Researcher: A site that mixes acidic side chains with small hydrophobic ones asks a binder to satisfy charge and cover nonpolar surface at once. Our target, a RidA family protein from Microbacterium, offers such a surface across helices and loops. The binder is a nanobody, numbered sequentially rather than by an antibody scheme.

The target sequence is MDIDIIAPDHESPEEGSFSPAMRAGGWVFTSGQVGERTNGTVPESFPDEVELALDNLESVLAAAGSDLAHVMRIEVILADMSDFAAMNEVYRKRMSAPRPARYTHGSALAPGYRVEFVATAVVVD

The starting nanobody is DVQLQASGGGSVQAGGSLRLSCVASQNIDDFRIMGWYRQVPGSQRERVALITNKYTVYAGSVEGRFTISRDNAKNSIYLQMNNLKPEDSAVYYCRATGDGEYWGQGTQVTVSS

Computed backbone of the complex, before any changes:
């Protein structure tokens, strides 16, 4: 079984603590995707942070030969569970029905982030 | 309405080069994923190259020979195609994904032996 490593341009796979995604046997596994801009900043509004986290997830999925419509399982981590409804509002607009199996929980995230998405997807034929 | 205009196709002998251009009618910062696809009659469109803010991805058959790039100031993406082979002959389409999916009209590339 061939294993493909997905890495950002100009980054060595050996130098990072993790790969943004791994692909094997028609399956794609992403790392946690957060709502940060290329310069490392996070949007002020929480809904915009959710949008950007999904944008970053979509980009890594595309690099791996998948897309949001082919996500099978998604984990959502919220820094504060009181944000569930606001996250879900953006999520429902961005994720087309039928939506993936989902698990949502609260946990501390790296400083500055309020949402993180982890996805398991299949490669698009 | 978003419009993508592809150009730069033509005829070239094997080993030659072509540069395809795709100009968008709006700021390409609005598109999360842009790329090039190609189609030979009787076949499905095949992904050639994609570009995002962090990633470029190439089909195995073109890696090392083709380069996708982006120029935000000109609202354009490009496909530099070097060392062209007869099997690269196809209609090439640009694609952009943002608030929707958009396709350009194709540009024909013909590579002769």
């Amino acid at each position: 079984m061939d294993i493909d490593i997905i890495a950002p341009d100009h980054e060595s796979p050996e130098e990072g603590s993790f790969s943004p995604a791994m692909r094997a046997g028609g399956w794609v596994f992403t790392s946690g995707q957060v709502g940060e801009r290329t310069n490392g900043t996070v949007p002020e509004s929480f809904p915009d942070e959710v949008e950007l986290a999904l944008d970053n997830l979509e980009s890594v999925l595309a690099a791996a030969g998948s897309d949001l419509a082919h996500v099978m399982r998604i984990e959502v981590i919220l820094a504060d569970m009181s944000d569930f409804a606001a996250m879900n509002e953006v999520y429902r607009k961005r994720m087309s029905a039928p939506r993936p199996a989902r698990y949502t929980h609260g946990s501390a995230l790296a400083p500055g982030y309020r949402v993180e998405f982890v996805a398991t997807a299949v490669v698009v034929d | 309405d978003v419009q993508l205009q592809a150009s730069g196709g033509g005829s070239v002998q094997a080993g030659g080069s072509l540069r395809l251009s795709c100009v968008a009618s709006q700021n390409i910062d609005d598109f999360r994923i842009m790329g090039w696809y190609r189609q030979v009659p009787g076949s499905q469109r095949e992904r050639v190259a994609l570009i995002t803010n962090k990633y470029t991805v190439y089909a195995g058959s073109v890696e090392g020979r083709f380069t996708i790039s982006r120029d935000n100031a000109k609202n354009s993406i490009y496909l530099q195609m070097n060392n062209l082979k007869p099997e690269d002959s196809a209609v090439y389409y640009c694609r952009a994904t943002g608030d929707g999916e958009y396709w350009g009209q194709g540009t024909q590339v013909t590579v002769s032996s």

Modeller: All structures and binding effects here are computed, and would need experiments to confirm them. The starting nanobody, our first working design, has no reliable pose on the target.

Researcher: The first trial changes the binder's threonine 52, lysine 54 and threonine 56, all in CDR2, to histidine. Stronger or weaker?

Modeller: Weaker, by prediction. Neither version docks convincingly, so no contact explains it.

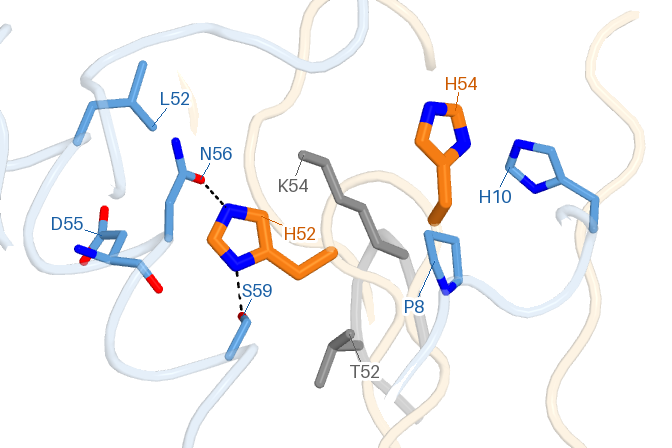
Threonine 52 and lysine 54 to histidine near target Pro8, His10 and Asp55, with old side chains gray, new ones orange and target residues blue. Each close-up shows one of several predicted models, with close polar atoms joined by dashes; the text goes by what most predictions agree on, which may be fewer bonds.

Researcher: How does tyrosine 55 to isoleucine, also in CDR2, compare with the working design?

Modeller: It probably underperforms. The position stays hydrophobic but loses its ring and hydroxyl, and the pose remains uncertain.

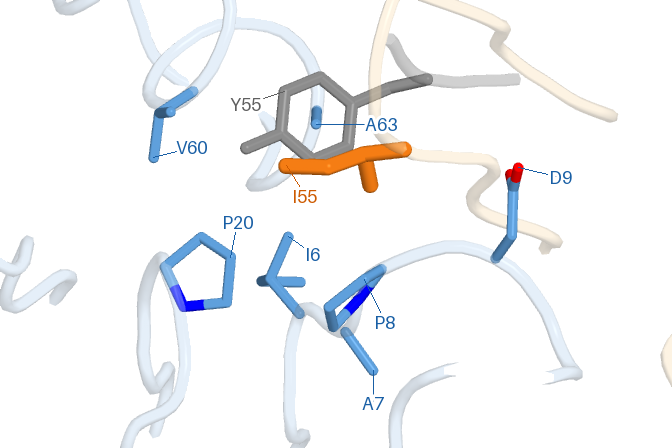
Tyrosine 55 to isoleucine, with target Pro8, Val60 and Ala63.

Researcher: What is the impact of tyrosine 55 to lysine and valine 57 to alanine in CDR2, with threonine 97 to proline in CDR3?

Modeller: Predicted binding decreases. With no settled pose, I cannot apportion the loss among them.

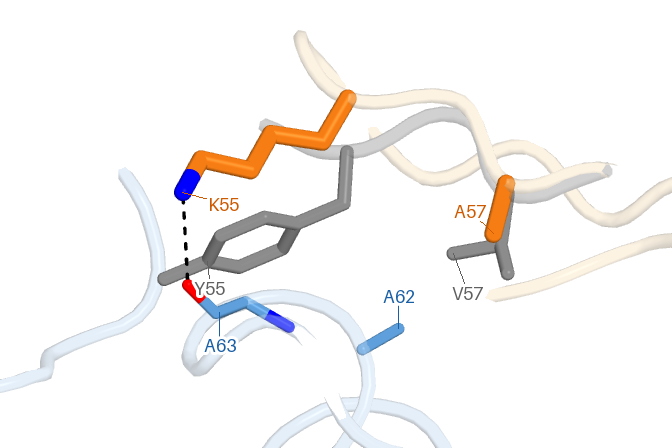
Tyrosine 55 to lysine and valine 57 to alanine, superposed near target Ala62 and Ala63.

Researcher: Would threonine 56 to valine with valine 57 to isoleucine bind more strongly or more weakly?

Modeller: More weakly, in the model. CDR2 becomes greasier without finding a definite seat.

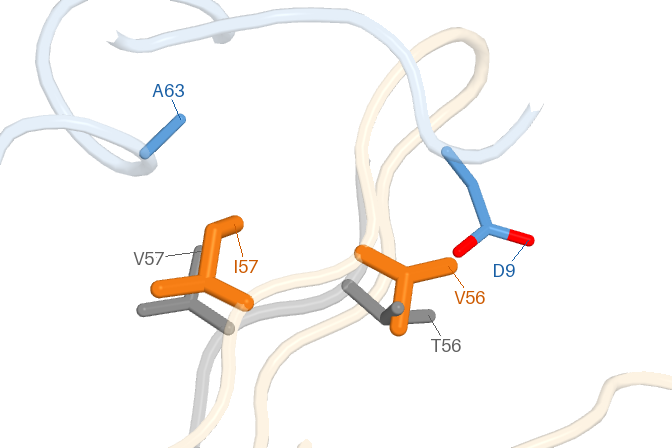
Threonine 56 to valine and valine 57 to isoleucine, with target Asp9 and Ala63.

Researcher: Evaluate asparagine 53 to tyrosine, with tyrosine 55 and threonine 56 both to lysine.

Modeller: It likely trails the working design. Extra positive charge in CDR2 might seem to suit an acidic target, but no dependable interface appears.

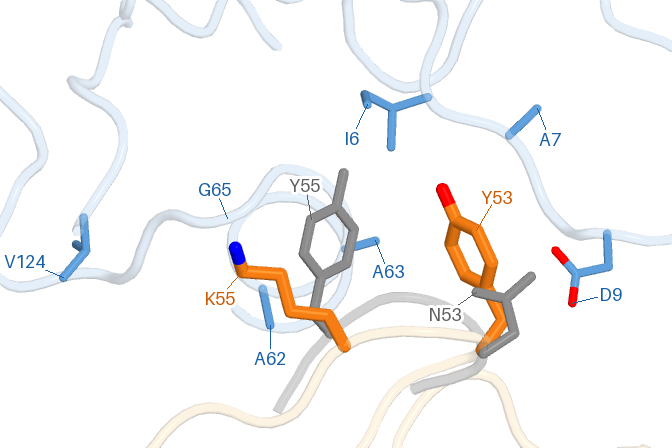
Asparagine 53 to tyrosine and tyrosine 55 to lysine, superposed near target Asp9, Ala62 and Ala63.

Researcher: What does threonine 52 to valine do alone?

Modeller: Computed binding falls. A methyl replaces a hydroxyl with little change of shape, and the unresolved pose leaves the reason open.

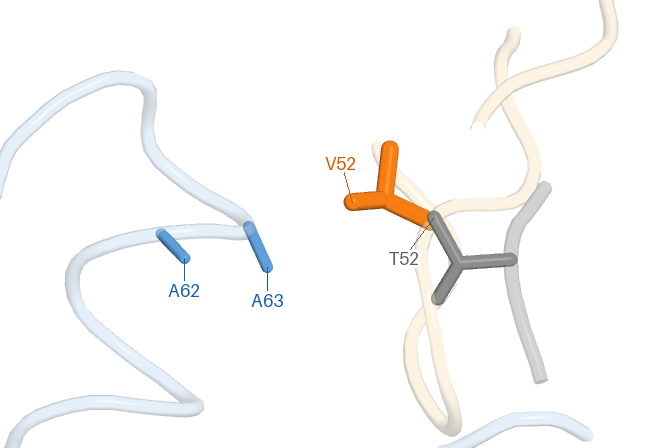
Threonine 52 to valine, superposed near target Ala62 and Ala63.

Researcher: Is tyrosine 55 to aspartate with threonine 56 to serine stronger or weaker?

Modeller: Weaker, as modelled. Both side chains shrink and one turns acidic, still without trustworthy contacts.

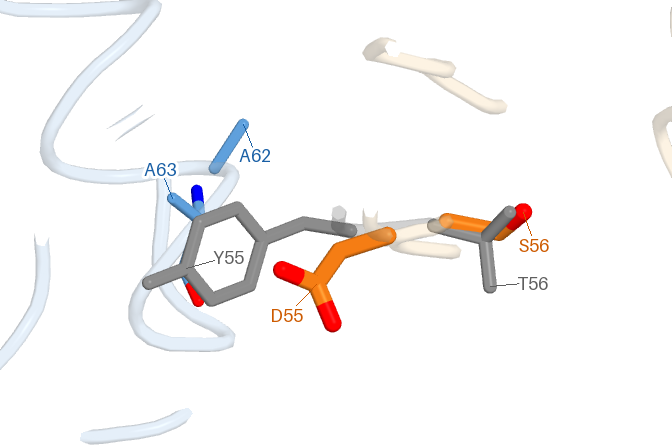
Tyrosine 55 to aspartate and threonine 56 to serine, superposed near target Ala62 and Ala63.

Researcher: How does lysine 54 to asparagine with tyrosine 55 to lysine compare?

Modeller: It probably does worse. The positive charge moves one place along the loop and the ring goes, with placement still uncertain.

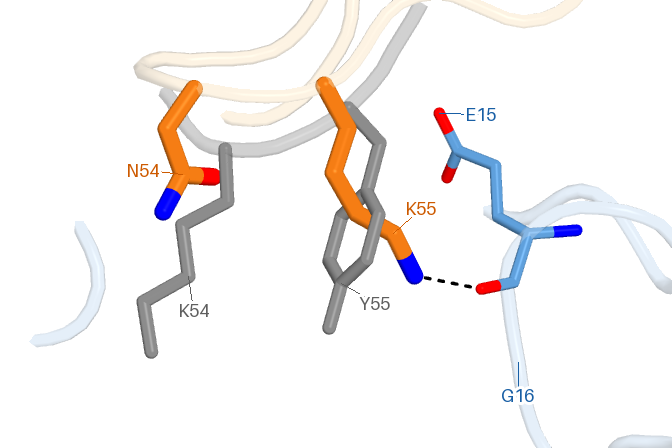
Lysine 54 to asparagine and tyrosine 55 to lysine, superposed near target Glu15 and Gly16.

Researcher: What follows from arginine 32 to lysine and isoleucine 33 to serine in CDR1, plus threonine 56 to aspartate?

Modeller: Expected binding decreases, again with no pose to interpret. The working design is still the starting sequence.

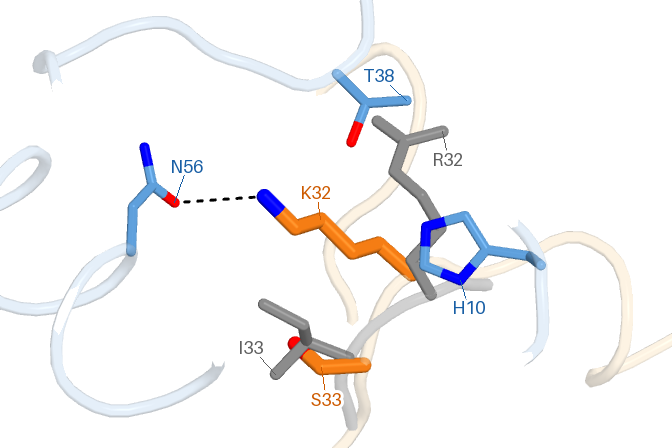
Arginine 32 to lysine and isoleucine 33 to serine, superposed near target His10, Thr38 and Asn56.

Researcher: Would leucine 50 to methionine, in CDR2, make it stronger or weaker?

Modeller: Stronger, by prediction, and this becomes the working design. A credible pose emerges, with the binder's Met50 resting against target Ala62 and Ala63. Alanines leave a shallow nonpolar patch on a helix, which a long, flexible methionine may cover better than branched leucine.

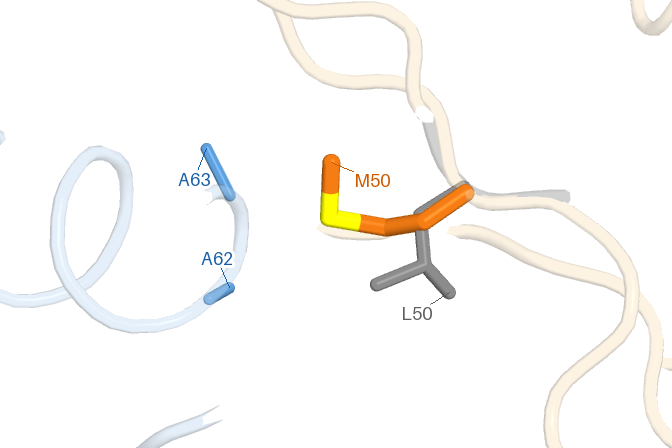
Leucine 50 to methionine, with target Ala62 and Ala63.

Researcher: Evaluate arginine 32 to leucine on that background.

Modeller: It probably underperforms, and is dropped. The binder's Arg32 lies against target Asp55 and forms salt bridges with it and Glu58, though near the like charge of target Arg94. With leucine the pose becomes unreliable, which suggests these acids need a polar partner.

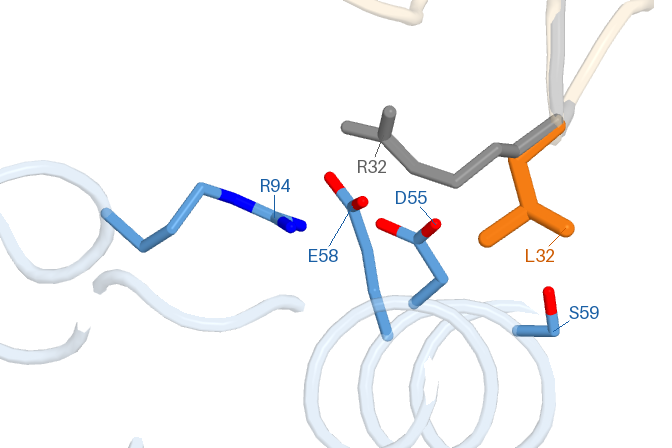
Arginine 32 to leucine, overlaid on the earlier pose beside target Asp55, Glu58 and Arg94.

Researcher: What is the impact of arginine 32 to histidine with lysine 54 to isoleucine?

Modeller: Predicted binding rises greatly, and both are carried forward. His32 gives up the salt bridges but hydrogen-bonds to target Asp55, packs against it and Leu52, and avoids Arg94. Ile54 keeps the backbone hydrogen bond to target Asp9 and adds nonpolar contact with Pro8.

The pose also shifts. The binder's Ile33 moves from target Ala62 to Asp55, and Met50 leaves Ala63. Framework Arg47 now leans on Ala62, moving its hydrogen bond from that residue's backbone to Ser66's. Neither mutation can take sole credit.

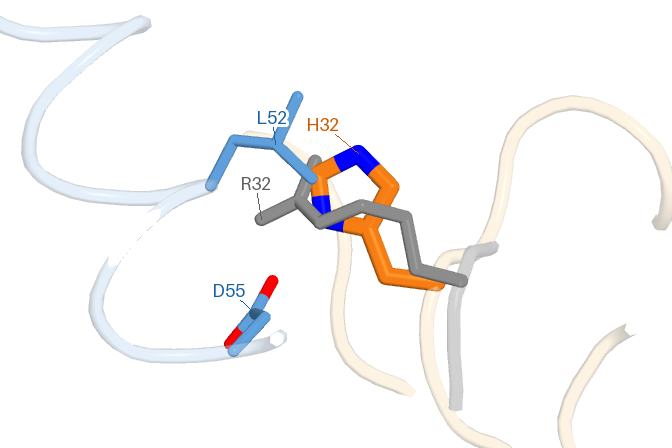
Arginine 32 to histidine, superposed beside target Leu52 and Asp55.

Researcher: Take isoleucine 33 to threonine, isoleucine 54 to leucine and, in CDR3, glycine 98 to serine. Stronger or weaker?

Modeller: Much weaker in the model, so none is kept. Ile33 packs against target Asp55 and Glu58, whereas the smaller threonine only grazes Asp55 and Ser59. Leu54 keeps isoleucine's contacts, and Ser98, like glycine, just brushes target Glu51 and Asp55. Lost packing at 33 is a plausible cause, though not isolated.

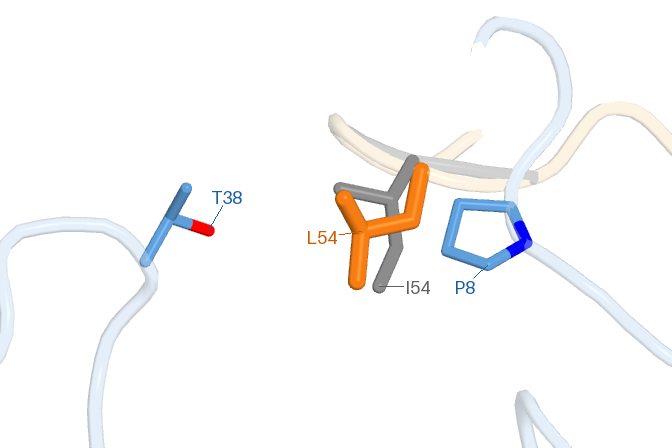
Isoleucine 54 to leucine, with target Pro8 and Thr38.

Researcher: How does histidine 32 to arginine, with isoleucine 54 to leucine and glycine 98 to alanine, compare?

Modeller: It probably outperforms the working design, and replaces it. Arg32 retains contact with target Leu52 and turns histidine's hydrogen bond to Asp55 into a salt bridge, now clear of Arg94. Leu54 still meets Pro8 and Asp9, while Ala98 only skims Glu51. Elsewhere, the binder's Phe31 settles against target Arg37 and Leu52, and its Thr97 against Asp55. The better-placed charge may help, but the three mutations share the result.

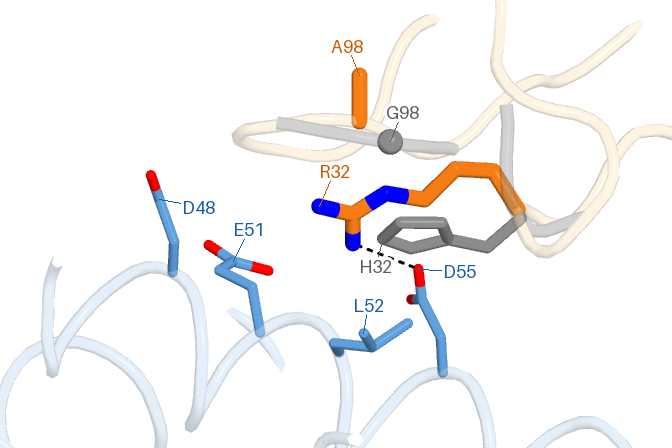
Histidine 32 to arginine and glycine 98 to alanine, with target Glu51, Leu52 and Asp55.

Researcher: What do leucine 54 to isoleucine and threonine 97 to isoleucine do?

Modeller: Computed binding drops sharply. Position 54 keeps its contacts, but Ile97 loses threonine's hydrogen bond and packing with target Asp55, and scarcely reaches Glu58. The pose shifts, taking the binder's Phe31 off Arg37 and Leu52. Its Arg32 also leaves Leu52, packing against Asp55 and pairing with Glu58, close to Arg94 again.

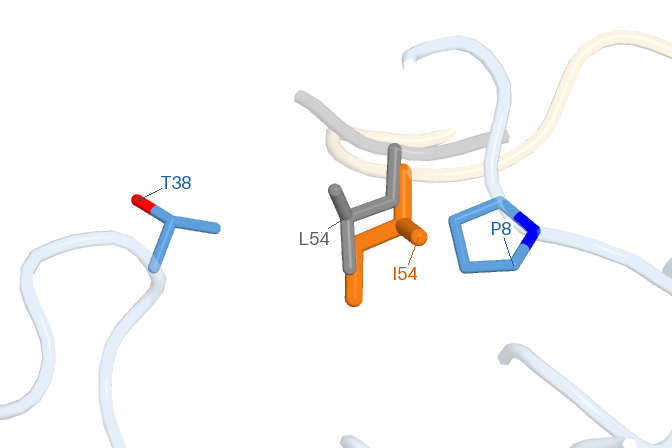
Leucine 54 to isoleucine, with target Pro8 and Thr38.

Researcher: And threonine 97 to isoleucine alone, stronger or weaker?

Modeller: Far weaker, by prediction, so this mutation suffices for a large loss. Isoleucine is branched like threonine but has no hydroxyl to offer target Asp55, and hardly meets it. Phe31 again loses both contacts, so the hydrogen bond may help seat CDR1 too.

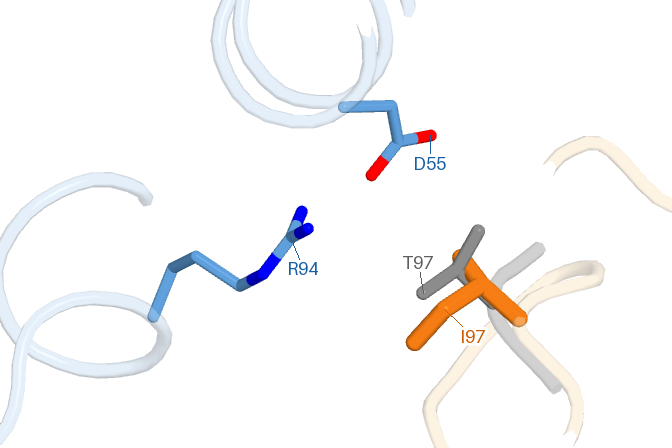
Threonine 97 to isoleucine, with target Asp55 and Arg94.

Researcher: Evaluate arginine 32 to histidine, leucine 54 to isoleucine and threonine 97 to isoleucine together.

Modeller: It probably falls far below the working design. His32 stays on target Leu52, with a hydrogen bond to Asp55 replacing the salt bridge, and Ile54 keeps leucine's contacts. Ile97 only grazes Asp55, Glu58 and Arg94, and Phe31 comes away again. The pairing at 32 and 54 that was favored earlier does not make up for losing threonine.

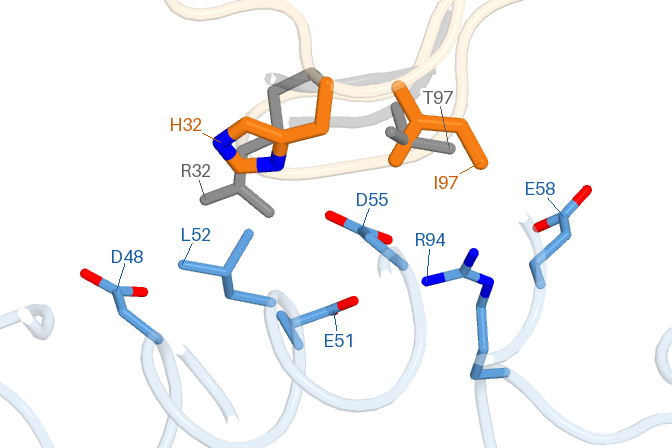
Arginine 32 to histidine and threonine 97 to isoleucine, with target Leu52, Asp55 and Glu58.

Researcher: Which design is best overall?

Modeller: The one carrying leucine 50 to methionine, lysine 54 to leucine and glycine 98 to alanine, with Arg32 restored. It has a confidently modelled interface and is predicted to bind far better than the start.

Its sequence is DVQLQASGGGSVQAGGSLRLSCVASQNIDDFRIMGWYRQVPGSQRERVAMITNLYTVYAGSVEGRFTISRDNAKNSIYLQMNNLKPEDSAVYYCRATADGEYWGQGTQVTVSS

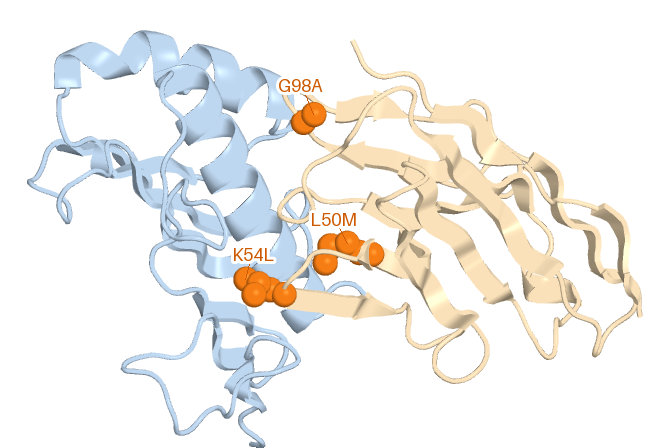
The final complex, with the target pale blue, the binder pale orange and side chains that differ from the start as orange spheres.

Researcher: What does this target want from a binder?

Modeller: The predictions favor polar partners for target Asp55: arginine or histidine at binder position 32, and threonine's hydroxyl at 97. Around these, binder Arg95 pairs with Glu58, Ile33 packs against both acids, and Phe31 covers Arg37 and Leu52.

They also favor nonpolar cover for the target's Ser59 to Ala63 stretch, from binder Met50, Tyr55 and Val57, with Arg47 at its edge. Leucine or isoleucine at 54 suits target Pro8, while binder Asn53 and Thr56 hydrogen-bond to Thr38 and Asp9. Several of these roles rest on modelled contacts alone.

The predictions disfavor leucine at 32 and, most clearly, isoleucine at 97, both of which remove a polar partner from Asp55. More tentatively, avoid shrinking Ile33 or crowding positive charge beside target Arg94.